The target is a bacterial cytoplasmic protein, or possibly one domain of it.

Target sequence: MDTSNRTPTSKIALDSENLYREEIFTDVKVGSIRRLTPIKSDGSQDYTRKPIFIGQTQLVSPEGSMPLQCHIEAKNLKEALEKYPGAMNHALEMMFAKLEEMKREEESRIIVPGSTPSGKIVTS

Starting minibinder sequence: SEEYEEIEREFDEMEEEASRYAKHSDPKVRRYGKIVLEIIRRMRRYVRRLRAEGVPKREVVHKSRKFIANAEMLLDMLERAAEKAAQ

Computed backbone of the complex, before any changes:
């Protein structure tokens, strides 16, 4: 095992043994599925590695665009399409949980007059 | 204009739907419904602000359609969550 992964980033090189052909399948409205098909360095398909499917969509909000993506465990595009709604719902639930957590943290920063210092008091 | 009136009607409908989920018997659906309702209201306020600032109608309508599409996706998620809760 080579532990020299700390090589400087002054030279950028693709890993020729970890190449994929990327295809994007979109309905132009809801989102897309990316299919990463493993290939050998000569461009031929590498049947020793499994394809990767990633579902993507984008939420546009007043705060800006939020990309959402989720890995889809599938053997082919048809199965990935069937699983896409569930994968996007999972990604949305994770985003909602994170937004809810951030809201609680922001609300907990309010220091009530006379309250005990269970939180950090910086100016004191 | 007729496009702005249509957009307002769509926001009315989406807020009503999200409000029903925000009062849902299932705790998870209720919690997410409140978040979605807040998001829709923020989208609506933003669109109204763009109109008040004199942003060209085409740009306001375009932004509104994107917001509405996103809100419909969020409401679809709530519907599926409510169906799952009902078993």
């Amino acid at each position: 095992m080579d532990t020299s992964n700390r090589t400087p980033t002054s030279k950028i090189a693709l890993d020729s043994e970890n190449l994929y052909r990327e295809e994007i399948f979109t309905d132009v409205k809801v989102g897309s599925i990316r299919r990463l098909t493993p290939i050998k360095s000569d461009g031929s398909q590498d049947y020793t590695r499994k394809p990767i499917f990633i579902g993507q969509t984008q939420l546009v909000s007043p705060e800006g665009s939020m990309p959402l993506q989720c890995h889809i465990e599938a053997k082919n595009l048809k199965e990935a399409l069937e699983k896409y709604p569930g994968a996007m719902n999972h990604a949305l639930e994770m985003m909602f949980a994170k937004l809810e957590e951030m809201k609680r943290e922001e609300e907990s920063r309010i220091i009530v007059p006379g309250s005990t210092p269970s939180g950090k008091i910086v100016t004191s | 204009s007729e496009e702005y009136e249509e957009i307002e009607r769509e926001f009315d409908e989406m807020e009503e739907e999200a409000s029903r989920y925000a009062k849902h018997s299932d705790p998870k659906v209720r919690r997410y419904g409140k978040i979605v309702l807040e998001i829709i209201r923020r989208m609506r306020r933003y669109v109204r602000r763009l109109r008040a600032e004199g942003v060209p109608k085409r740009e306001v309508v375009h932004k509104s359609r994107k917001f509405i599409a996103n809100a419909e996706m969020l409401l679809d998620m709530l519907e599926r969550a409510a169906e799952k809760a009902a078993q």

All structures and binding effects described here are computed, and only experiments could confirm them.

The first mutant combines Phe67Asn and Met77Asn in the binder's third helix. The starting design, our initial reference, has no reliable placement on the target, so its residues have no assignable partners. Predicted affinity falls, and the mutant is not reliably placed either. Losing two hydrophobic side chains may leave less surface to bury.

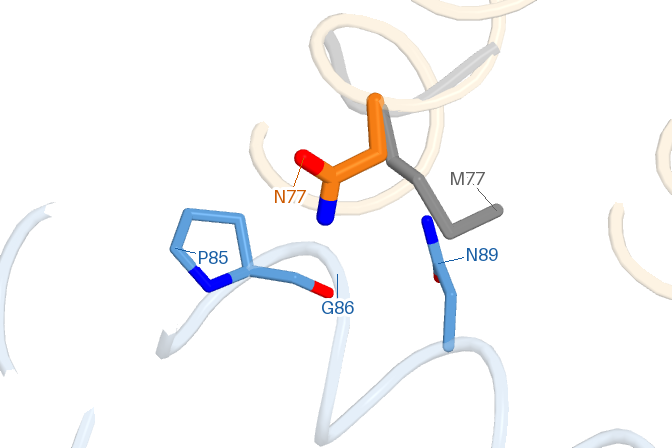
Met77Asn near target Pro85, Gly86 and Asn89, with the old binder overlaid on the new pose (old side chain gray, new orange, target residues blue). These views use one predicted model apiece and draw its polar contacts as dashes; some don't hold up in repeat predictions, and the text doesn't count them.

Arg42Lys and Tyr46Phe in the second helix are tried with Phe67Ile. Although each keeps its residue's broad chemical character, the mutant ranks lower. Its position is too uncertain to suggest why.

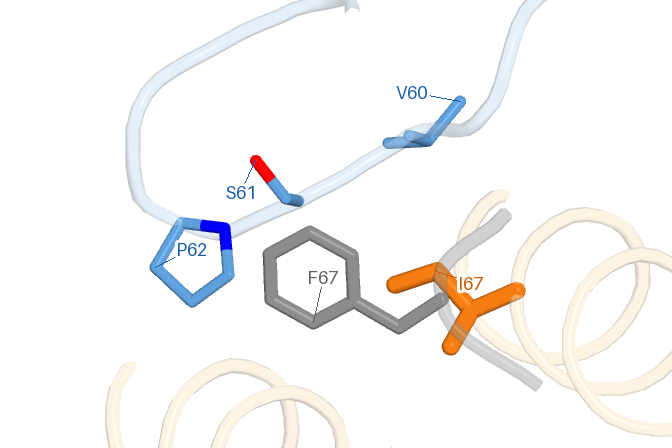
Phe67Ile with target Val60, Ser61 and Pro62.

Met77Ile and Arg80Ile put two branched hydrophobic residues on the third helix. Predicted binding is reduced, and no defined interface emerges to explain it.

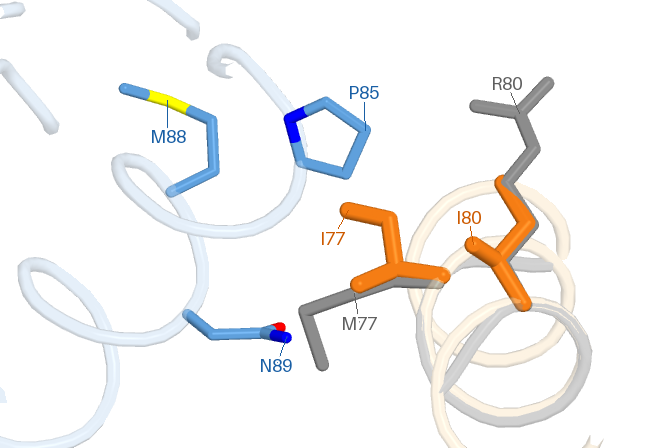
Met77Ile and Arg80Ile near target Pro85, Met88 and Asn89, with the old binder overlaid on the new pose.

Asn70Trp and Met73Phe place aromatic rings a turn apart on the same helix. This mutant is predicted to bind worse and remains poorly located. Added hydrophobic bulk, it seems, is not enough to anchor the binder.

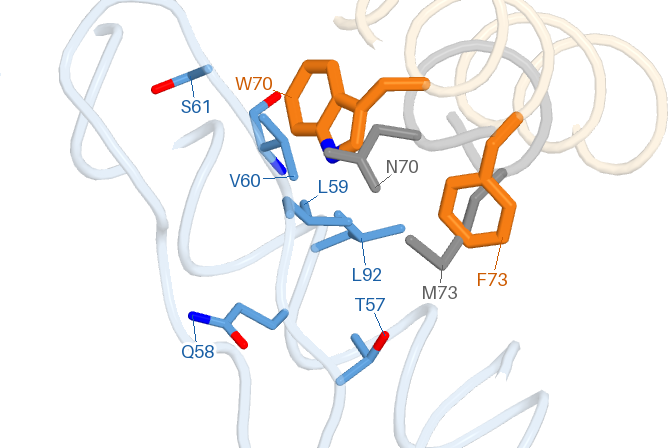
Asn70Trp and Met73Phe with target residues Thr57 through Ser61 and Leu92.

Next, Met43Phe in the second helix joins Met73Thr and Arg80Glu in the third. Predicted affinity drops. Without a trustworthy complex, the changes in size cannot be separated from the charge reversal.

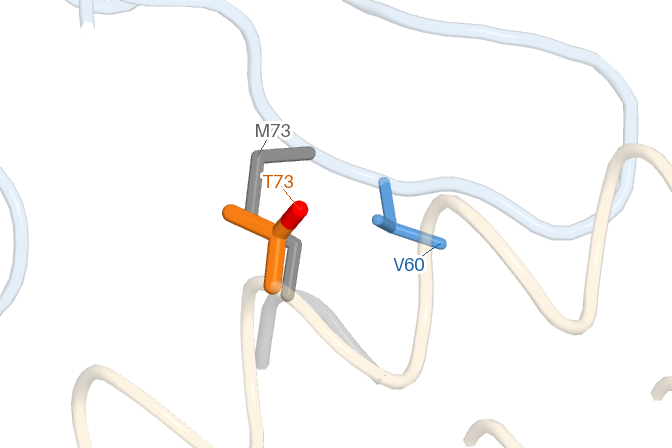
Met73Thr near target Val60, with the old binder overlaid on the new pose.

Arg31Leu and Ile35Lys move a positive charge one turn along the second helix. Predicted binding is essentially unchanged, so neither is kept. Lys35 forms a salt bridge with target Glu100, while Leu31 finds no steady partner. The charge pairing is plausible but brings no net gain.

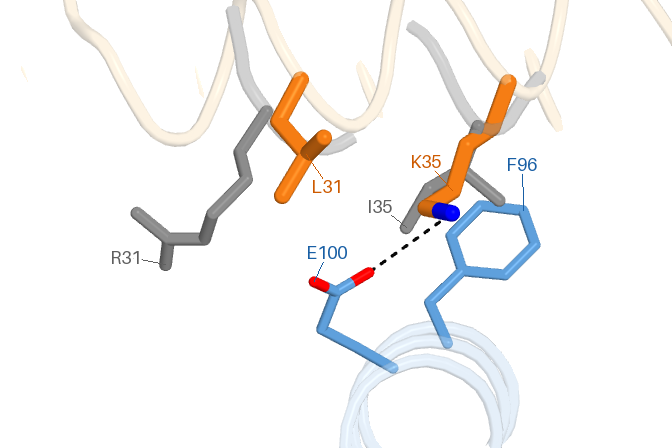
Ile35Lys and Arg31Leu with target Phe96 and Glu100.

Tyr32Gln, Arg42Asn and Phe67Asn replace two rings and a charge with neutral amides. The mutant ranks below the reference and has no credible docking position. It may simply offer less for packing and charge pairing.

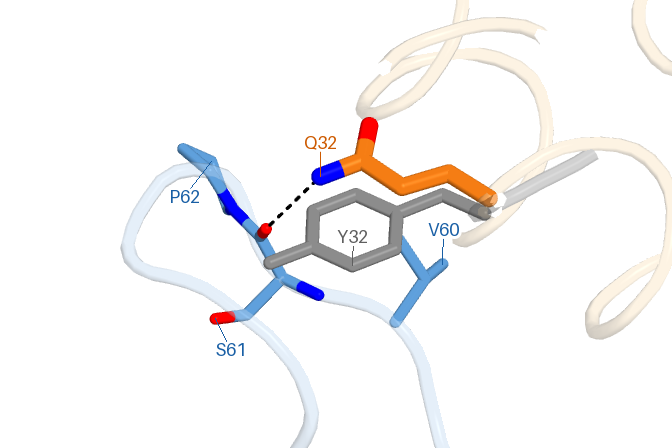
Tyr32Gln near target Val60, Ser61 and Pro62, with the old binder overlaid on the new pose.

Tyr32Lys and Arg42Lys put two lysines on the second helix. The ranking is about level, and the reference stays. Lys32 pairs with target Glu93 and lies against Phe96, and Lys42 pairs with target Glu63. Again the target's acids accept a positive partner without an overall predicted benefit.

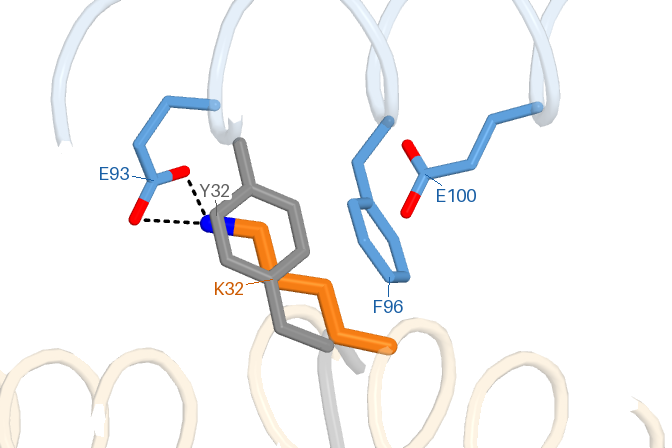
Tyr32Lys with target Glu93, Phe96 and Glu100.

Tyr46Gly removes a side chain from the second helix, and Leu74Lys adds a charge to the third. Predicted affinity falls, with the complex unresolved. Glycine tends to destabilize helices and lysine is costly to bury, so either could contribute.

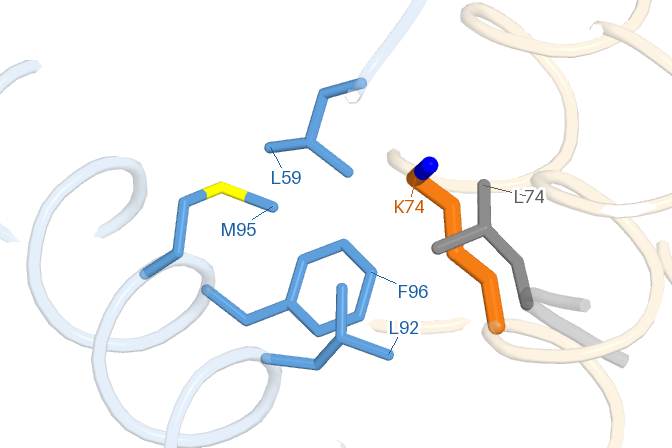
Leu74Lys with target Leu59, Leu92, Met95 and Phe96.

Lys28Met and Met77Arg take a positive charge off the second helix and add one to the third. The pair is predicted to bind worse, and there are no dependable contacts to interpret.

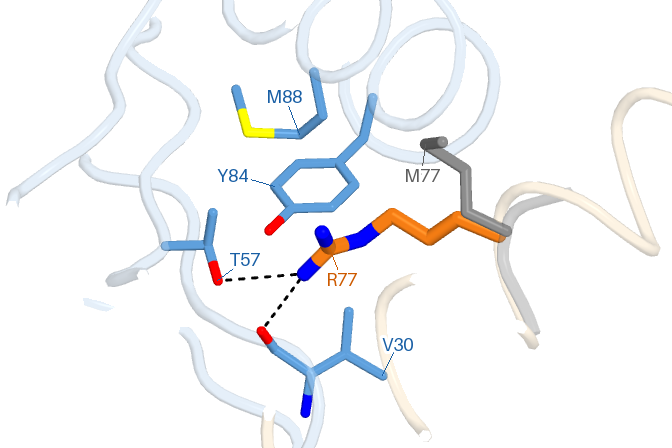
Met77Arg near target Val30, Thr57, Tyr84 and Met88, with the old binder overlaid on the new pose.

Lys28Tyr and Asn70Tyr give each of those helices a tyrosine. Predicted binding is reduced, and placement stays uncertain. Both mutants with a large ring at 70 have now lost ground, though each carries a second substitution.

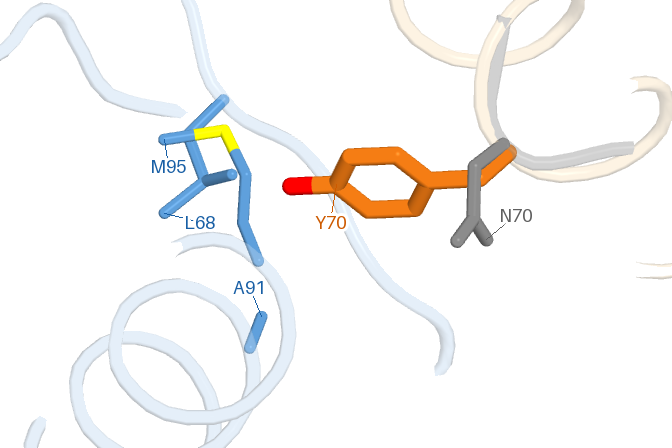
Asn70Tyr near target Leu68, Ala91 and Met95, with the old binder overlaid on the new pose.

Ala69Asn and Asn70Thr alter neighboring third-helix residues, neither with an established partner. Predicted affinity rises sharply, and this mutant becomes the reference. The binder now has a well-defined position. Asn69 hydrogen-bonds to the backbone of target Lys29, while Thr70 rests against target Leu59 and Val60 and hydrogen-bonds to the Val60 backbone. Threonine probably suits this strand because it offers a methyl for packing and a hydroxyl for the backbone in one compact side chain. The gain, however, belongs to the pair, since neither is tested alone.

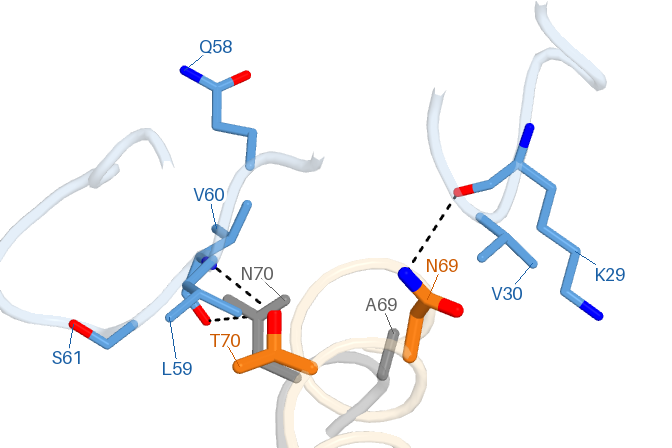
Asn70Thr and Ala69Asn with target Lys29, Val30 and residues Gln58 through Ser61.

On this new reference come Lys28Val, Tyr32Phe and Phe67Tyr. Lys28 makes a salt bridge with target Glu93, Tyr32 contacts target Phe96 and Glu100, and Phe67 covers target Val60, Ser61 and Pro62. The mutant ranks far lower. Both rings keep their partners, but Val28 has no lasting contact. Binder Ile35 also loses target Phe96 and binder Met43 loses Pro62, although binder Arg80 reaches Asn89. The missing salt bridge, or a hydroxyl at 67 that disturbs a largely nonpolar contact, could be responsible.

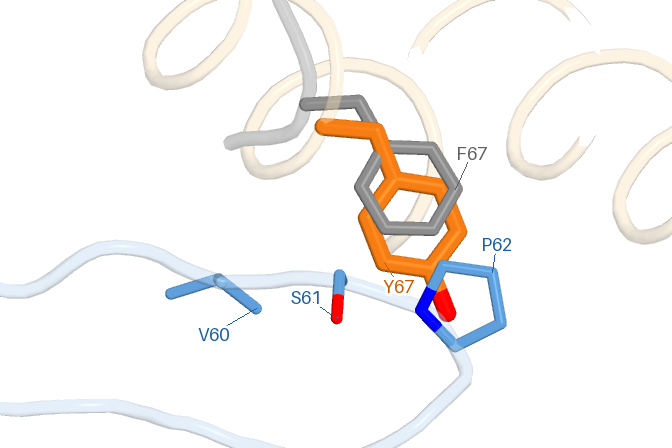
Phe67Tyr with target Val60, Ser61 and Pro62.

Arg31Leu, Phe67Ala and Met77Glu change three contacts at once. Arg31 pairs with target Glu100, Phe67 sits on the Val60 to Pro62 stretch, and Met77 lies across target Leu92, Glu93 and Phe96. Predicted affinity falls steeply, and the defined binding position is lost. Alanine cannot fill the ring's space, and glutamate would bring a negative charge to hydrophobic residues beside Glu93. These likely compound the loss of the salt bridge.

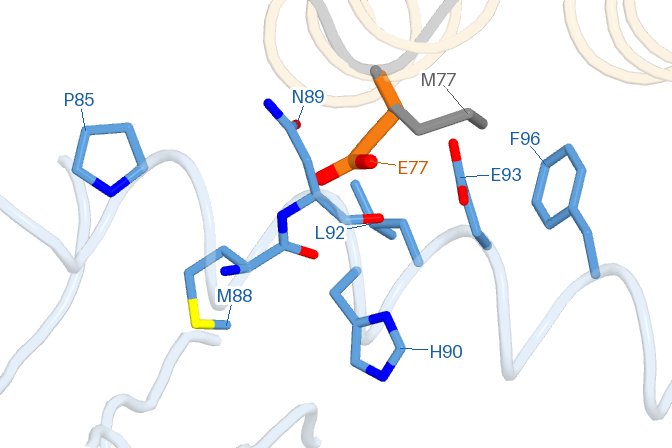
Met77Glu near target Leu92, Glu93 and Phe96, with the mutant overlaid on the reference pose.

Arg31His, Tyr32Leu and Val36Phe rework the second helix, where Arg31 pairs with target Glu100, Tyr32 meets Phe96 and Glu100, and Val36 touches Phe96. Predicted binding is reduced. His31 only grazes Glu100, and Leu32 hardly reaches Phe96. Phe36 keeps its contact with that ring, but binder Ile35 loses it, while binder Arg80 picks up target Asn89. The shorter side chains at 31 and 32 probably loosen the fit, and extra bulk at 36 does not make up for it.

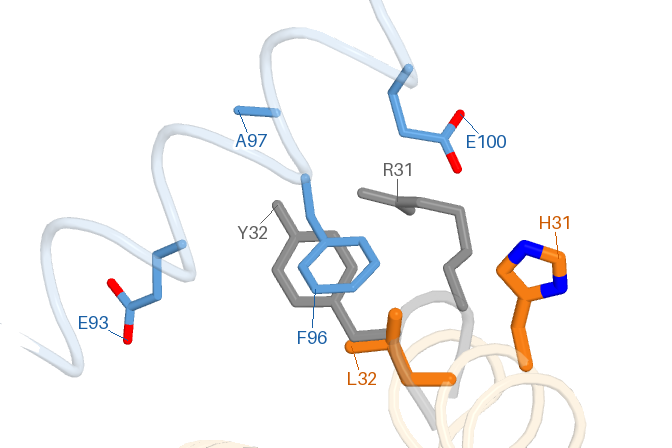
Tyr32Leu and Arg31His with target Glu93, Phe96, Ala97 and Glu100.

Tyr32Phe is tried again, now with Ile35Met and Ala81Met. In the reference, Tyr32 contacts target Phe96 and Glu100, Ile35 leans on Phe96, and Ala81 just brushes target Glu93. The mutant ranks higher, and all three substitutions are carried forward. Phe32 now lies against Glu93, Phe96 and Ala97, Met35 retains Phe96, and the longer Met81 packs along Glu93. Binder Lys28 gains packing with Glu93, as does binder Ile39 with Phe96. Fuller coverage of this target helix is the likely reason. Tyr32Phe was also part of a large loss, so it cannot be credited by itself.

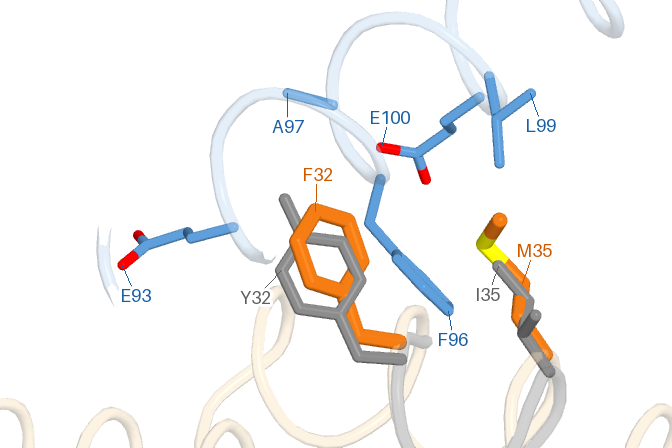
Tyr32Phe and Ile35Met with target Glu93, Phe96, Ala97, Leu99 and Glu100.

Asp76Ser and Lys84Arg change two polar residues of the third helix. Asp76 hydrogen-bonds to target Asn89, and Lys84 forms a salt bridge with target Glu93. Predicted binding is about the same, and the reference is retained. Ser76 and Arg84 reproduce both interactions, which probably explains the tie, although binder Lys28 loses its packing against Glu93.

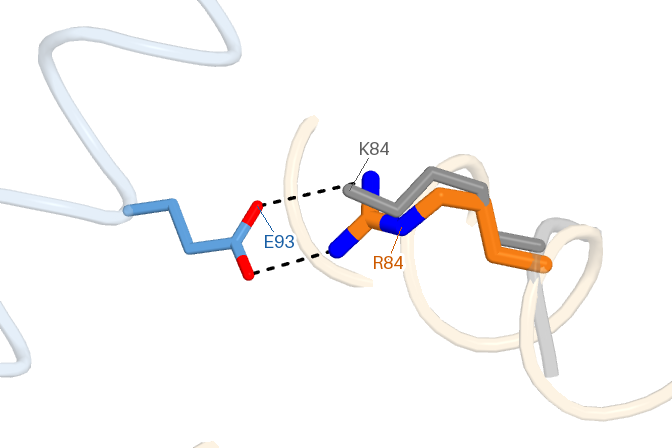
Lys84Arg with target Glu93.

The best design overall carries Tyr32Phe, Ile35Met, Ala69Asn, Asn70Thr and Ala81Met. It ranks far above the start and has a confidently predicted interface.

Final sequence: SEEYEEIEREFDEMEEEASRYAKHSDPKVRRFGKMVLEIIRRMRRYVRRLRAEGVPKREVVHKSRKFINTAEMLLDMLERMAEKAAQ

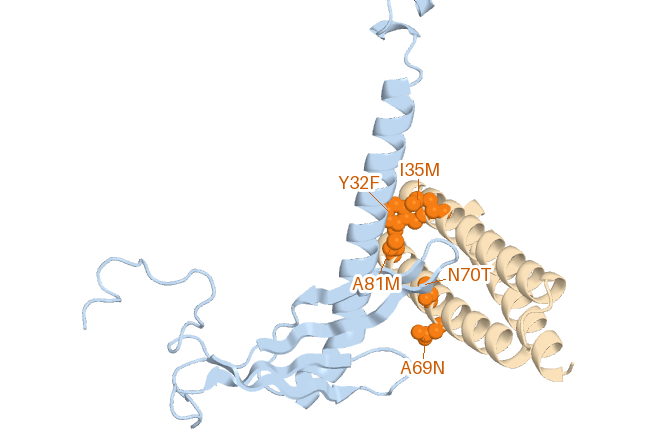
The final complex, with the target pale blue, the binder pale orange and side chains that differ from the start as orange spheres.

The predictions favor a binder that covers two patches of this target. At the strand and loop from Thr57 to Pro62, they favor a compact, hydrogen-bonding threonine at binder position 70, introduced together with Asn69, whose own backbone contact is not seen in the final model. Binder Phe67, Met43, Tyr46, Lys66 and Met73 supply the surrounding packing. On the target helix, Phe96 calls for hydrophobic neighbors, here binder Phe32, Met35, Val36, Ile39, Leu74 and Met77. The last two also cover target Leu92, and binder Met81 extends the packing along Glu93.

Around these patches, long positive side chains suit the target's acids: binder Lys28 and Lys84 for Glu93, Arg31 for Glu100 and Arg42 for Glu63. Serine at 76 and arginine at 84 appear tolerated together. The changes to avoid, all judged from combined substitutions, are large rings at 70, charges at 74 or 77, replacing Phe67 or Met77, and removing the positive charge at 28 or 31 once the binder is seated.